Interviewer: How can a small helical binder cover greasy side chains while satisfying the charges beside them? That is the problem on this HTH MarR-type domain-containing protein from Rhizobiaceae.

The target is: MPSGVRVKPAVSIPEASLEEALDPGVFKGLAGVRLAMRRFLASSEIELSRAGITSQQYQALLVIKAAPANRIRMRGLAEEMLMQHNGAVQLVDRLETAGLVDRAPSPVDKRSVLVGLTALGEAVLDALARRHLVAMLANEPLLAESLTRLRELAQTR

The starting binder, our first reference, is: DRFRRDERRAIEALRRIVRLLRQLRRELAESSGDPAFRNELEELMEELLRAMFPFFPAFRRRA

Predicted complex (target, then binder):
């Protein structure tokens, strides 16, 4: 059991810094935004787990839905998802196995693949999007209050 | 009906958050205040944009 004498370097903290307390509003504002974020993400994880899909899969469905004519080239999906082409192919494979998307050759370029939502994919996306909106509404008061406080403090500093 | 009302309220809530973030970003760009505080706020805004906003189609192309 080491219990010898320890020598610590002398640390001098400027006296002005010790006398200035952090504004409680700054502390609450920063913590509030992060708490709202954590609560929203936790709600999202619960909803996505119940639906049996990952957050990445859900975001891919959103990208496909937002594309012109609700169809996107595989390369376009990879670009929107900020992933490599092979990653996008694997993601689409999983979504297709789950029955949420389908593939078809592009009528303009037969070597291109267009990915679109199935009827089941549309229904699943709509239900999850509505649940995420409700989760955002539940967390908006804390988030808005916290951001407003930080904005006001930024104006005085 | 109740679901539609909640949906409209949630969309307005998101618009309010976007307005607050845009105002904060503008004010930080004009500020000559405490650099440590500004860095904390920039990091927080990046965390928020990266973590939450990809879940909402209205914000996917605003970055």
């Amino acid at each position: 059991m080491p219990s010898g004498v320890r020598v610590k370097p002398a640390v001098s903290i400027p006296e002005a810094s010790l006398e200035e307390a952090l504004d409680p509003g700054v502390f609450k504002g920063l913590a509030g935004v992060r708490l709202a974020m954590r609560r929203f993400l936790a709600s999202s994880e619960i909803e996505l787990s119940r639906a049996g899909i990952t957050s990445q899969q859900y975001q891919a469905l959103l990208v496909i839905k937002a594309a012109p004519a609700n169809r996107i080239r595989m390369r376009g999906l990879a670009e929107e998802m900020l992933m490599q082409h092979n990653g996008a192919v694997q993601l689409v494979d999983r979504l297709e196995t789950a029955g949420l998307v389908d593939r078809a050759p592009s009528p303009v370029d037969k070597r291109s693949v267009l990915v679109g939502l199935t009827a089941l994919g549309e229904a699943v996306l709509d239900a999850l999007a509505r649940r995420h909106l409700v989760a955002m509404l539940a967390n908006e008061p804390l988030l808005a209050e916290s951001l407003t406080r930080l904005r006001e403090l930024a104006q005085t500093r | 009906d109740r679901f539609r009302r909640d949906e409209r309220r949630a969309i307005e809530a998101l618009r309010r958050i976007v307005r607050l973030l845009r105002q904060l970003r503008r004010e930080l760009a004009e500020s000559s205040g405490d650099p440590a505080f500004r860095n904390e706020l920039e990091e927080l805004m990046e965390e928020l944009l990266r973590a939450m906003f990809p879940f909402f189609p209205a914000f996917r192309r605003r970055a």

Designer: Every structure and binding effect here is computed, not measured. I label the target's residues as such; the rest are the binder's.

Interviewer: True or false: binding strengthens with lysine in place of Arg9, leucine for Ala13, asparagine for Phe55 and aspartate for Arg60.

Designer: False; predicted binding is far weaker, with no reliable pose. Phe55 normally lies against target Phe40, Leu41, Tyr58 and His132, a largely hydrophobic patch that probably suits asparagine poorly.

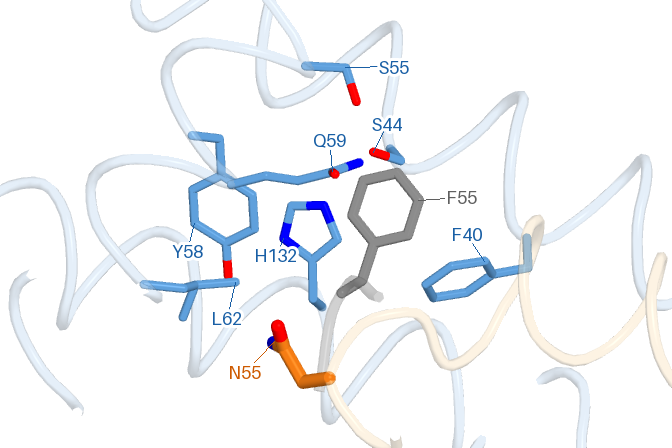
Asparagine (orange, new) replaces Phe55 (gray, old) near target Phe40, Tyr58 and His132 (blue). Each close-up shows one of several predicted models, with close polar atoms joined by dashes; the description keeps to bonds found in a majority of the models.

Interviewer: Where does a mutant rank with glutamine in place of Ala10, alanine for Leu24, threonine for Glu27 and tyrosine for Phe55?

Designer: Far below the reference, as modelled, without a dependable pose. Tyrosine keeps the ring, but threonine cannot reproduce Glu27's salt bridge to target Arg151, against which Leu24 also packs.

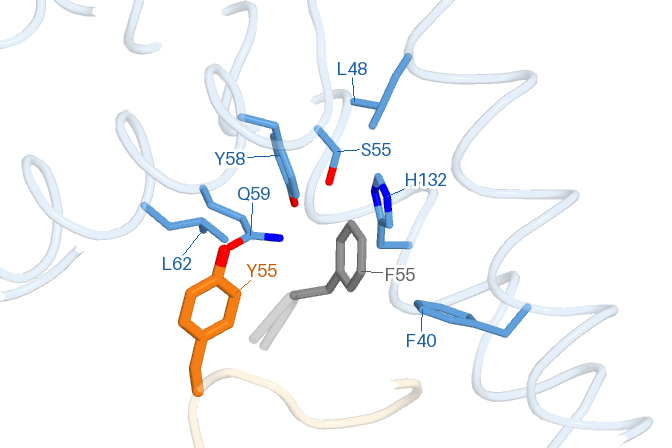
Tyrosine replaces Phe55 near target Phe40 and Tyr58.

Interviewer: Does leucine in place of Phe3, with alanine for Phe55, weaken the interaction?

Designer: Yes, the prediction is weaker. Leu3 loses phenylalanine's contact with target Arg130, and Ala55 leaves the aromatic patch for target Leu62. Neighbouring Phe56 also loses target Phe40 and His132.

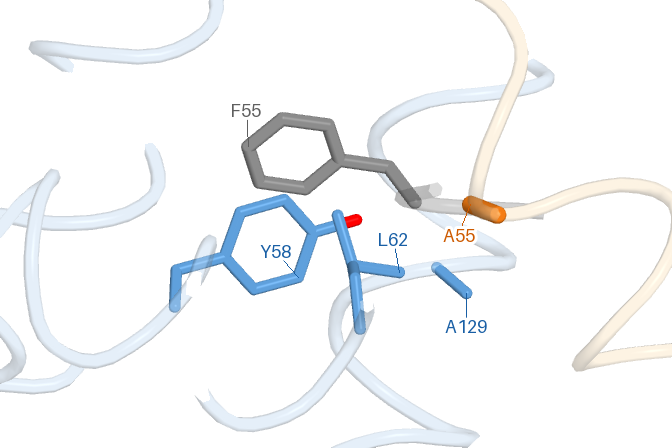
Alanine replaces Phe55 near target Tyr58 and Leu62.

Interviewer: True or false: glutamate in place of Asp6, with valine for Leu48, strengthens binding.

Designer: True, predicted binding improves, making this the reference. Val48 keeps target Met37 but gives up target Leu143, while Glu6 remains peripheral. Phe55 gains target Ser44, so the smaller valine may let the second helix settle differently.

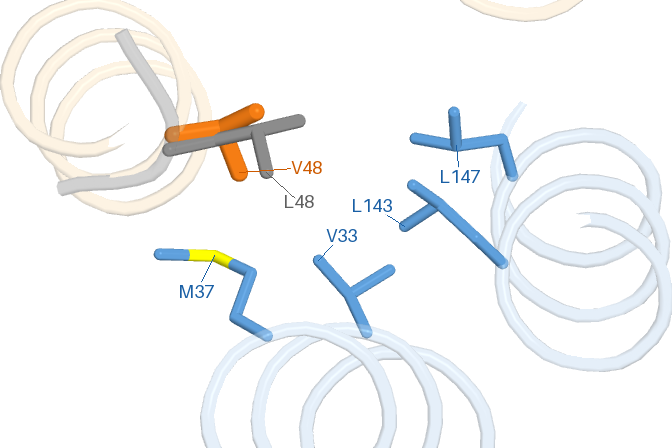
Valine replaces Leu48 near target Met37 and Leu143.

Interviewer: How does serine in place of Asp1 rank, with glycine for Ala10, serine for Asp34 and phenylalanine for Met52?

Designer: Above the reference in the predictions, so all four stay. Phe52 keeps methionine's contacts with target Phe40 and Met136 and adds target Leu143, plausibly filling hydrophobic space better. Ser1 gains a hydrogen bond to target Arg130, and Gly10 packs less than alanine. Position 34 trades a salt bridge with target Arg157 for a backbone hydrogen bond to target Glu20.

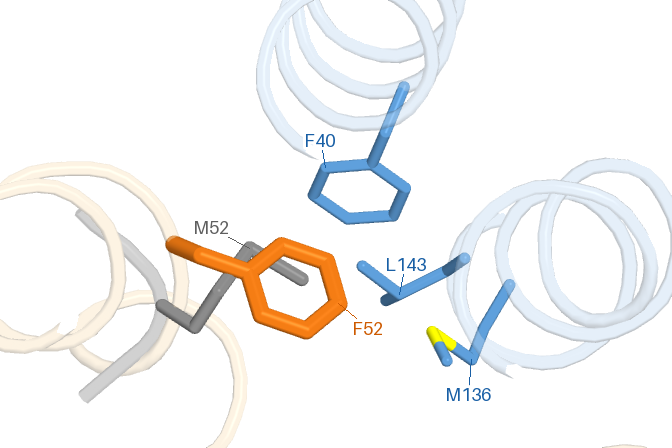
Phenylalanine replaces Met52 near target Phe40, Met136 and Leu143.

Interviewer: Does alanine in place of Gly10, with proline for Ser34 and alanine for Phe55, weaken binding?

Designer: Yes, greatly, in the model. Ala10 regains target Leu133, but Pro34 loses the backbone bond. Ala55 retains only target Phe40 and His132; a methyl group probably covers too little.

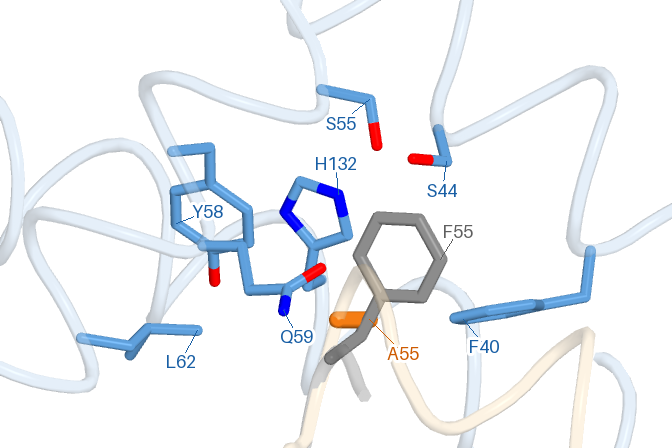
Alanine replaces Phe55 near target Phe40, Tyr58 and His132.

Interviewer: True or false: binding strengthens with glutamate in place of Gln23, tryptophan for Glu47 and alanine for Phe55.

Designer: False; computed binding falls sharply. Glu23 gains a salt bridge to target Arg151, but Glu27 loses its own. Trp47 replaces a salt bridge to target Arg34 with packing, and Ala55 leaves the aromatic patch.

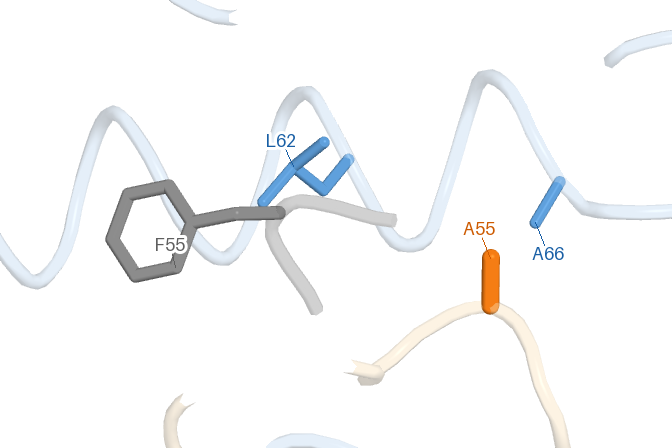
Alanine replaces Phe55 near target Leu62 and Ala66.

Interviewer: Where would you rank histidine in place of Arg16, proline for Leu28, aspartate for Phe37 and glutamine for Glu40?

Designer: Far below the reference, with no trustworthy predicted pose. Aspartate brings charge where Phe37 covers target Val26, Leu153 and Ala154, and proline may disrupt the first helix.

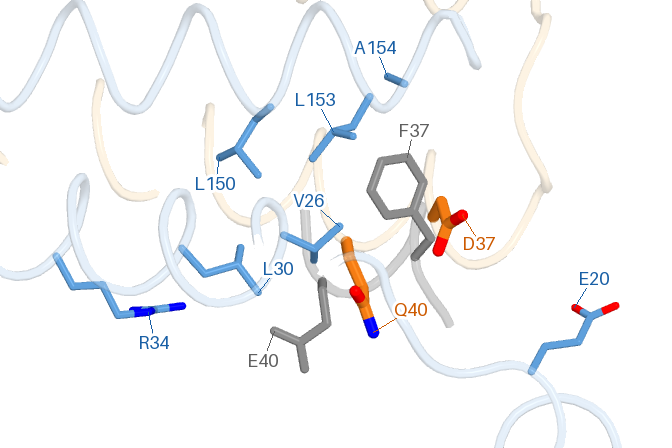
Aspartate replaces Phe37 and glutamine replaces Glu40 near target Val26, Leu30 and Leu153.

Interviewer: Does proline in place of Glu27, with glutamate for Leu44 and histidine for Phe56, weaken the interaction?

Designer: Yes, severely in the prediction, and the binder shifts. Pro27 loses the bonds to target Arg151 and Gln155. Leu44's packing on target Leu30, Val33 and Arg34 disappears, as does Phe56's around target Phe40. Polar replacements probably suit these greasy surfaces poorly.

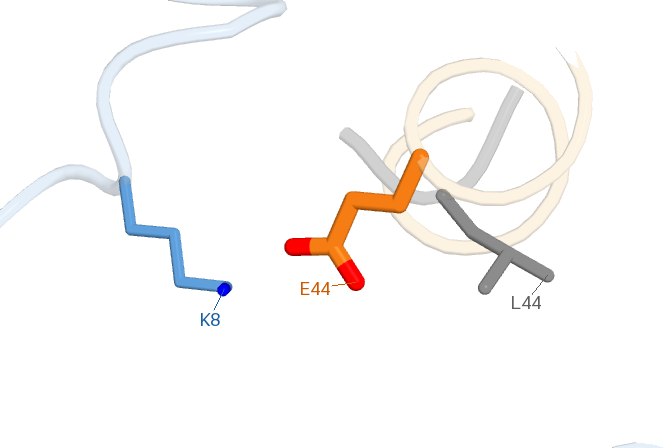
Glutamate replaces Leu44, shown with target Lys8.

Interviewer: True or false: glutamine in place of Leu21, with leucine for both Ala36 and Phe37, strengthens binding.

Designer: True, modelled binding improves, and this becomes the reference. Leu36 packs on target Ala21 and Leu22, where alanine hardly reached. Leu37 keeps target Val26 and adds target Leu22, giving up target Leu153 and Ala154. This hydrophobic pair may outweigh Gln21's looser contact with target Leu147.

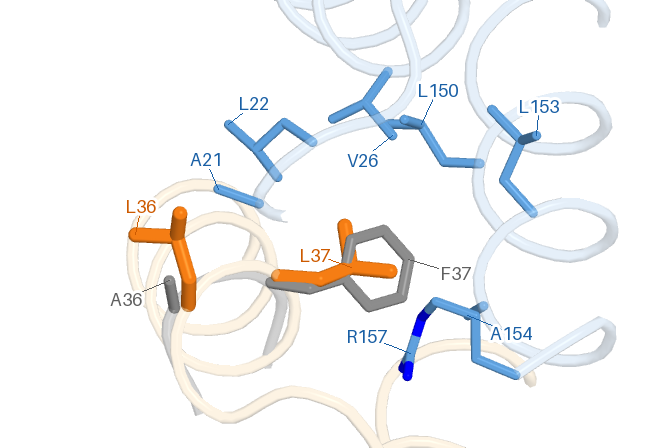
Leucines replace Ala36 and Phe37 near target Ala21, Leu22 and Val26.

Interviewer: How does alanine in place of both Gly33 and Leu41 rank, with tryptophan for Glu47?

Designer: Far below the reference, by computation. Gly33 contributes little contact, but shortening Leu41 loses target Leu150. Trp47 rests on target Met37 and Leu41, sacrificing the salt bridge to target Arg34.

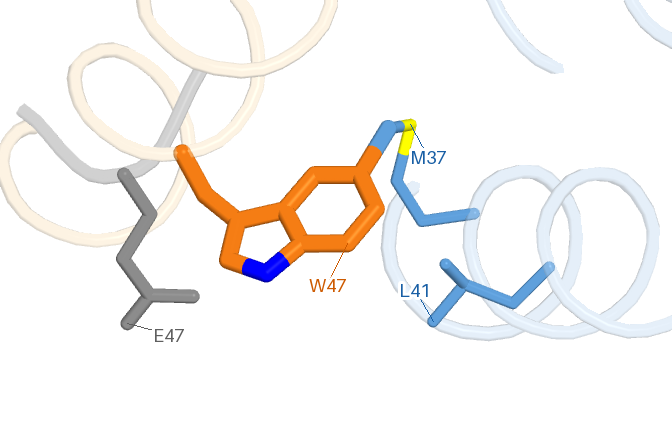
Tryptophan replaces Glu47 near target Met37 and Leu41.

Interviewer: Does leucine in place of Ile11, with aspartate for Ala51, weaken binding?

Designer: Yes, weaker binding is expected. Leu11 keeps isoleucine's contact with target Leu133, whereas Asp51 loses alanine's with target Met37. A carboxylate beside that nonpolar surface is the likelier cause.

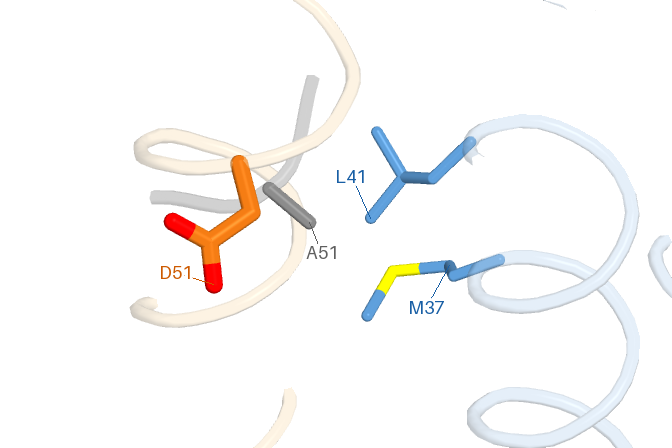
Aspartate replaces Ala51 near target Met37 and Leu41.

Interviewer: True or false: binding strengthens with asparagine in place of Arg16, isoleucine for Leu20, lysine for Leu41 and isoleucine for Ala51.

Designer: False; predicted binding is much poorer, and the pose uncertain. Asparagine cannot make Arg16's salt bridge to target Glu140, and lysine brings charge where leucine meets target Leu150.

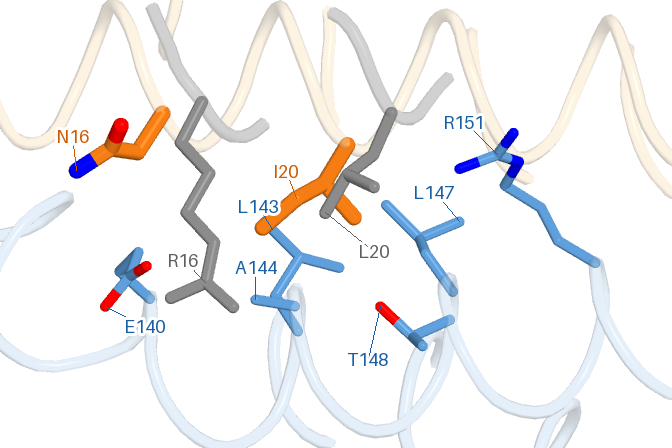
Isoleucine replaces Leu20 and asparagine replaces Arg16 near target Glu140, Ala144 and Leu147.

Interviewer: Where does phenylalanine in place of Ala13 rank, with aspartate for Glu27, tyrosine for Leu44 and threonine for Pro54?

Designer: Far below the reference, with no convincing computed pose. Ala13 sits against target Leu137 and Glu140, so a ring may crowd it, while the shorter aspartate may not reach target Arg151.

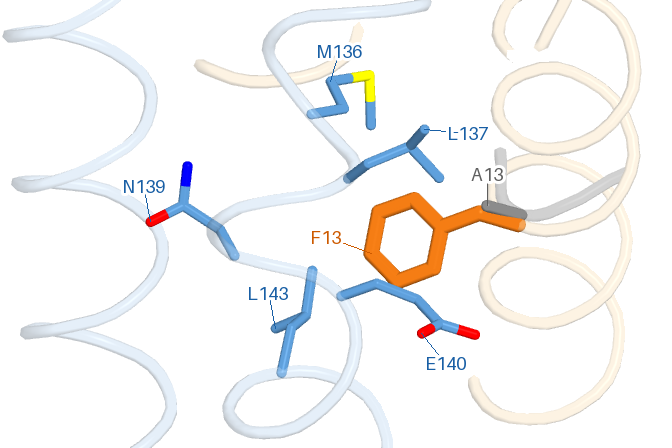
Phenylalanine replaces Ala13 near target Leu137 and Glu140.

Interviewer: Is binding weakened by asparagine in place of Arg16, leucine for both Ser34 and Pro54, and tryptophan for Phe55?

Designer: Yes, the predicted loss is large. Trp55 keeps most of the aromatic patch and Leu34 adds packing, but Leu54 loses target Gln59, and Asn16 only hydrogen-bonds to target Glu140. These contacts don't fully explain the drop.

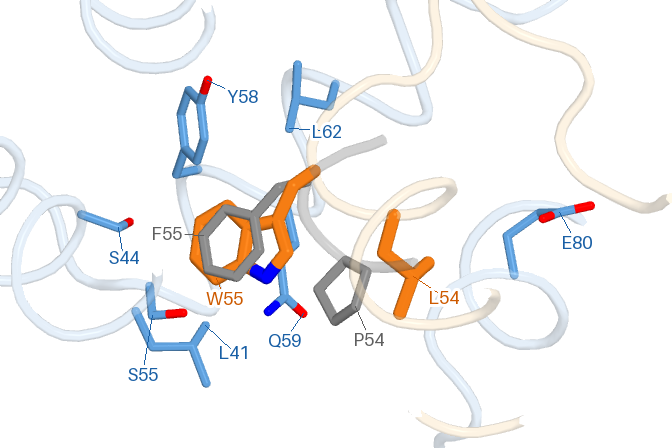
Tryptophan replaces Phe55 and leucine replaces Pro54 near target Leu41, Tyr58 and Gln59.

Interviewer: True or false: lysine in place of both Leu14 and Leu37, with methionine for Leu20, strengthens binding.

Designer: False; modelled binding is far weaker, with no credible pose. Leu14 covers target Met136, and Leu37 target Leu22 and Val26. Burying lysines there is probably costly, and obscures methionine's effect.

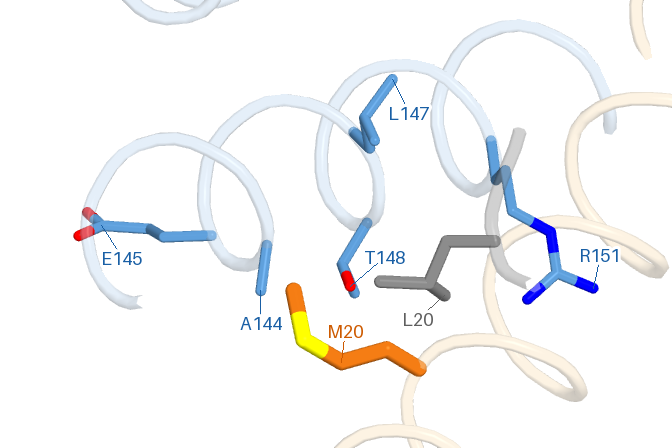
Methionine replaces Leu20 near target Ala144 and Leu147.

Interviewer: How does glutamate in place of both Gln23 and Met45 rank, with tyrosine for Leu44 and methionine for Phe59?

Designer: Far below the reference in the predictions, lacking a reliable pose. Tyrosine may not fit Leu44's place against target Leu30 and Val33, and Glu45 would put charge near target Leu147.

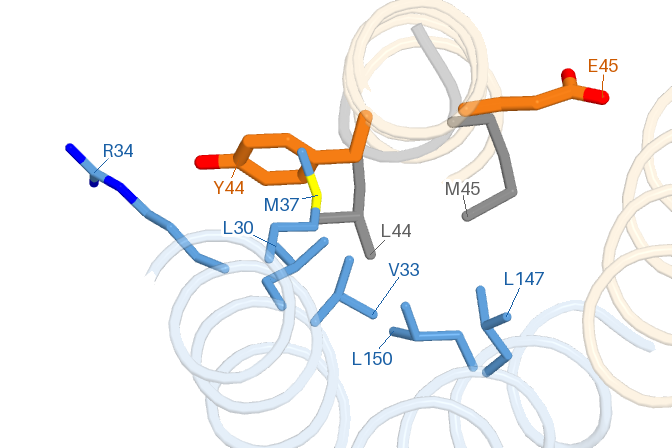
Tyrosine replaces Leu44 and glutamate replaces Met45 near target Leu30, Val33 and Leu147.

Interviewer: Does binding weaken with leucine in place of Ala13, glutamine for Ser34, glutamate for Leu44 and tyrosine for Phe52?

Designer: Yes, greatly by computation, and no pose is dependable. Tyrosine would add a hydroxyl among target Met37, Phe40, Met136 and Leu143, though crowding at position 13 or charge at 44 could equally be responsible.

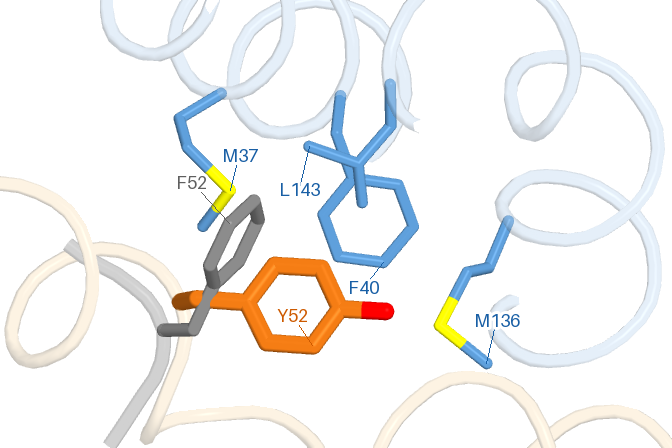
Tyrosine replaces Phe52 near target Met37, Phe40, Met136 and Leu143.

Interviewer: True or false: binding strengthens with alanine in place of Gly33, tryptophan for Glu47 and tyrosine for Ala58.

Designer: False; expected binding is much weaker. Ala33 only grazes the target and Tyr58 finds no lasting contact. Trp47 packs on target Arg34 and Met37, again without glutamate's salt bridge, which suggests the charge pair matters.

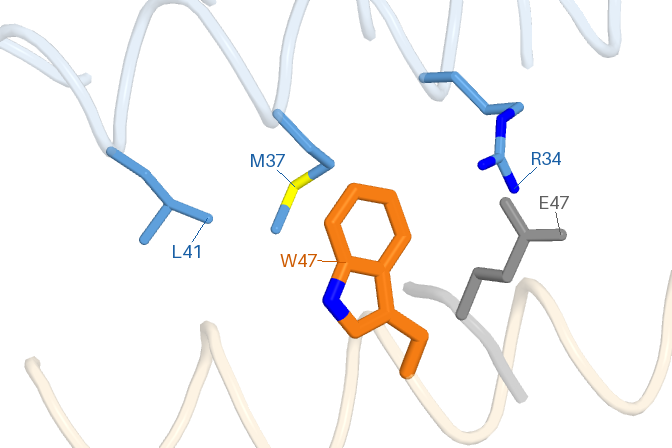
Tryptophan replaces Glu47 near target Arg34 and Met37.

Interviewer: Which design comes out best?

Designer: The reference that gained Leu36 and Leu37, predicted to bind far better than the start, with a confidently modelled interface.

Its sequence is: SRFRREERRGIEALRRIVRLQRQLRRELAESSGSPLLRNELEELMEEVLRAFFPFFPAFRRRA

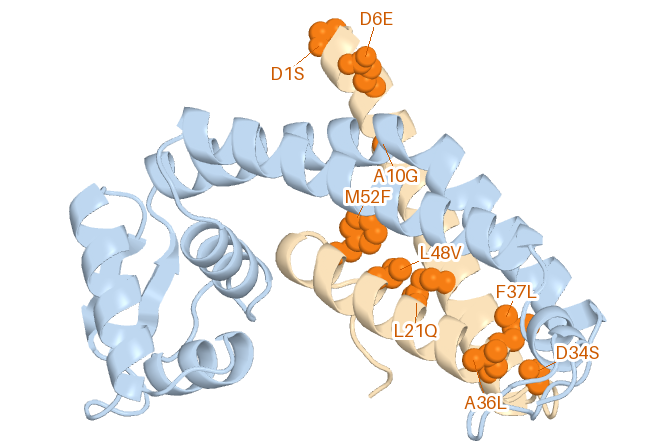
The final complex shows the target pale blue, the binder pale orange and side chains changed from the start as orange spheres.

Interviewer: What does this target want from a binder?

Designer: The predictions favor phenylalanines at 52, 55 and 56 around target Phe40, and leucines at 14, 20, 36, 37, 41 and 44 over the other nonpolar surfaces. They favor compact residues at 13, 48 and 51. Arg16, Glu27 and Glu47 supply charge partners for target Glu140, Arg151 and Arg34, as Glu7 does for target Arg130.

Mutations always come in groups, so individual roles remain inferences. Still, the predictions argue against charge on the hydrophobic face, proline in the first helix, bulk at 13, shrinking Phe55, and trading salt bridges for extra packing.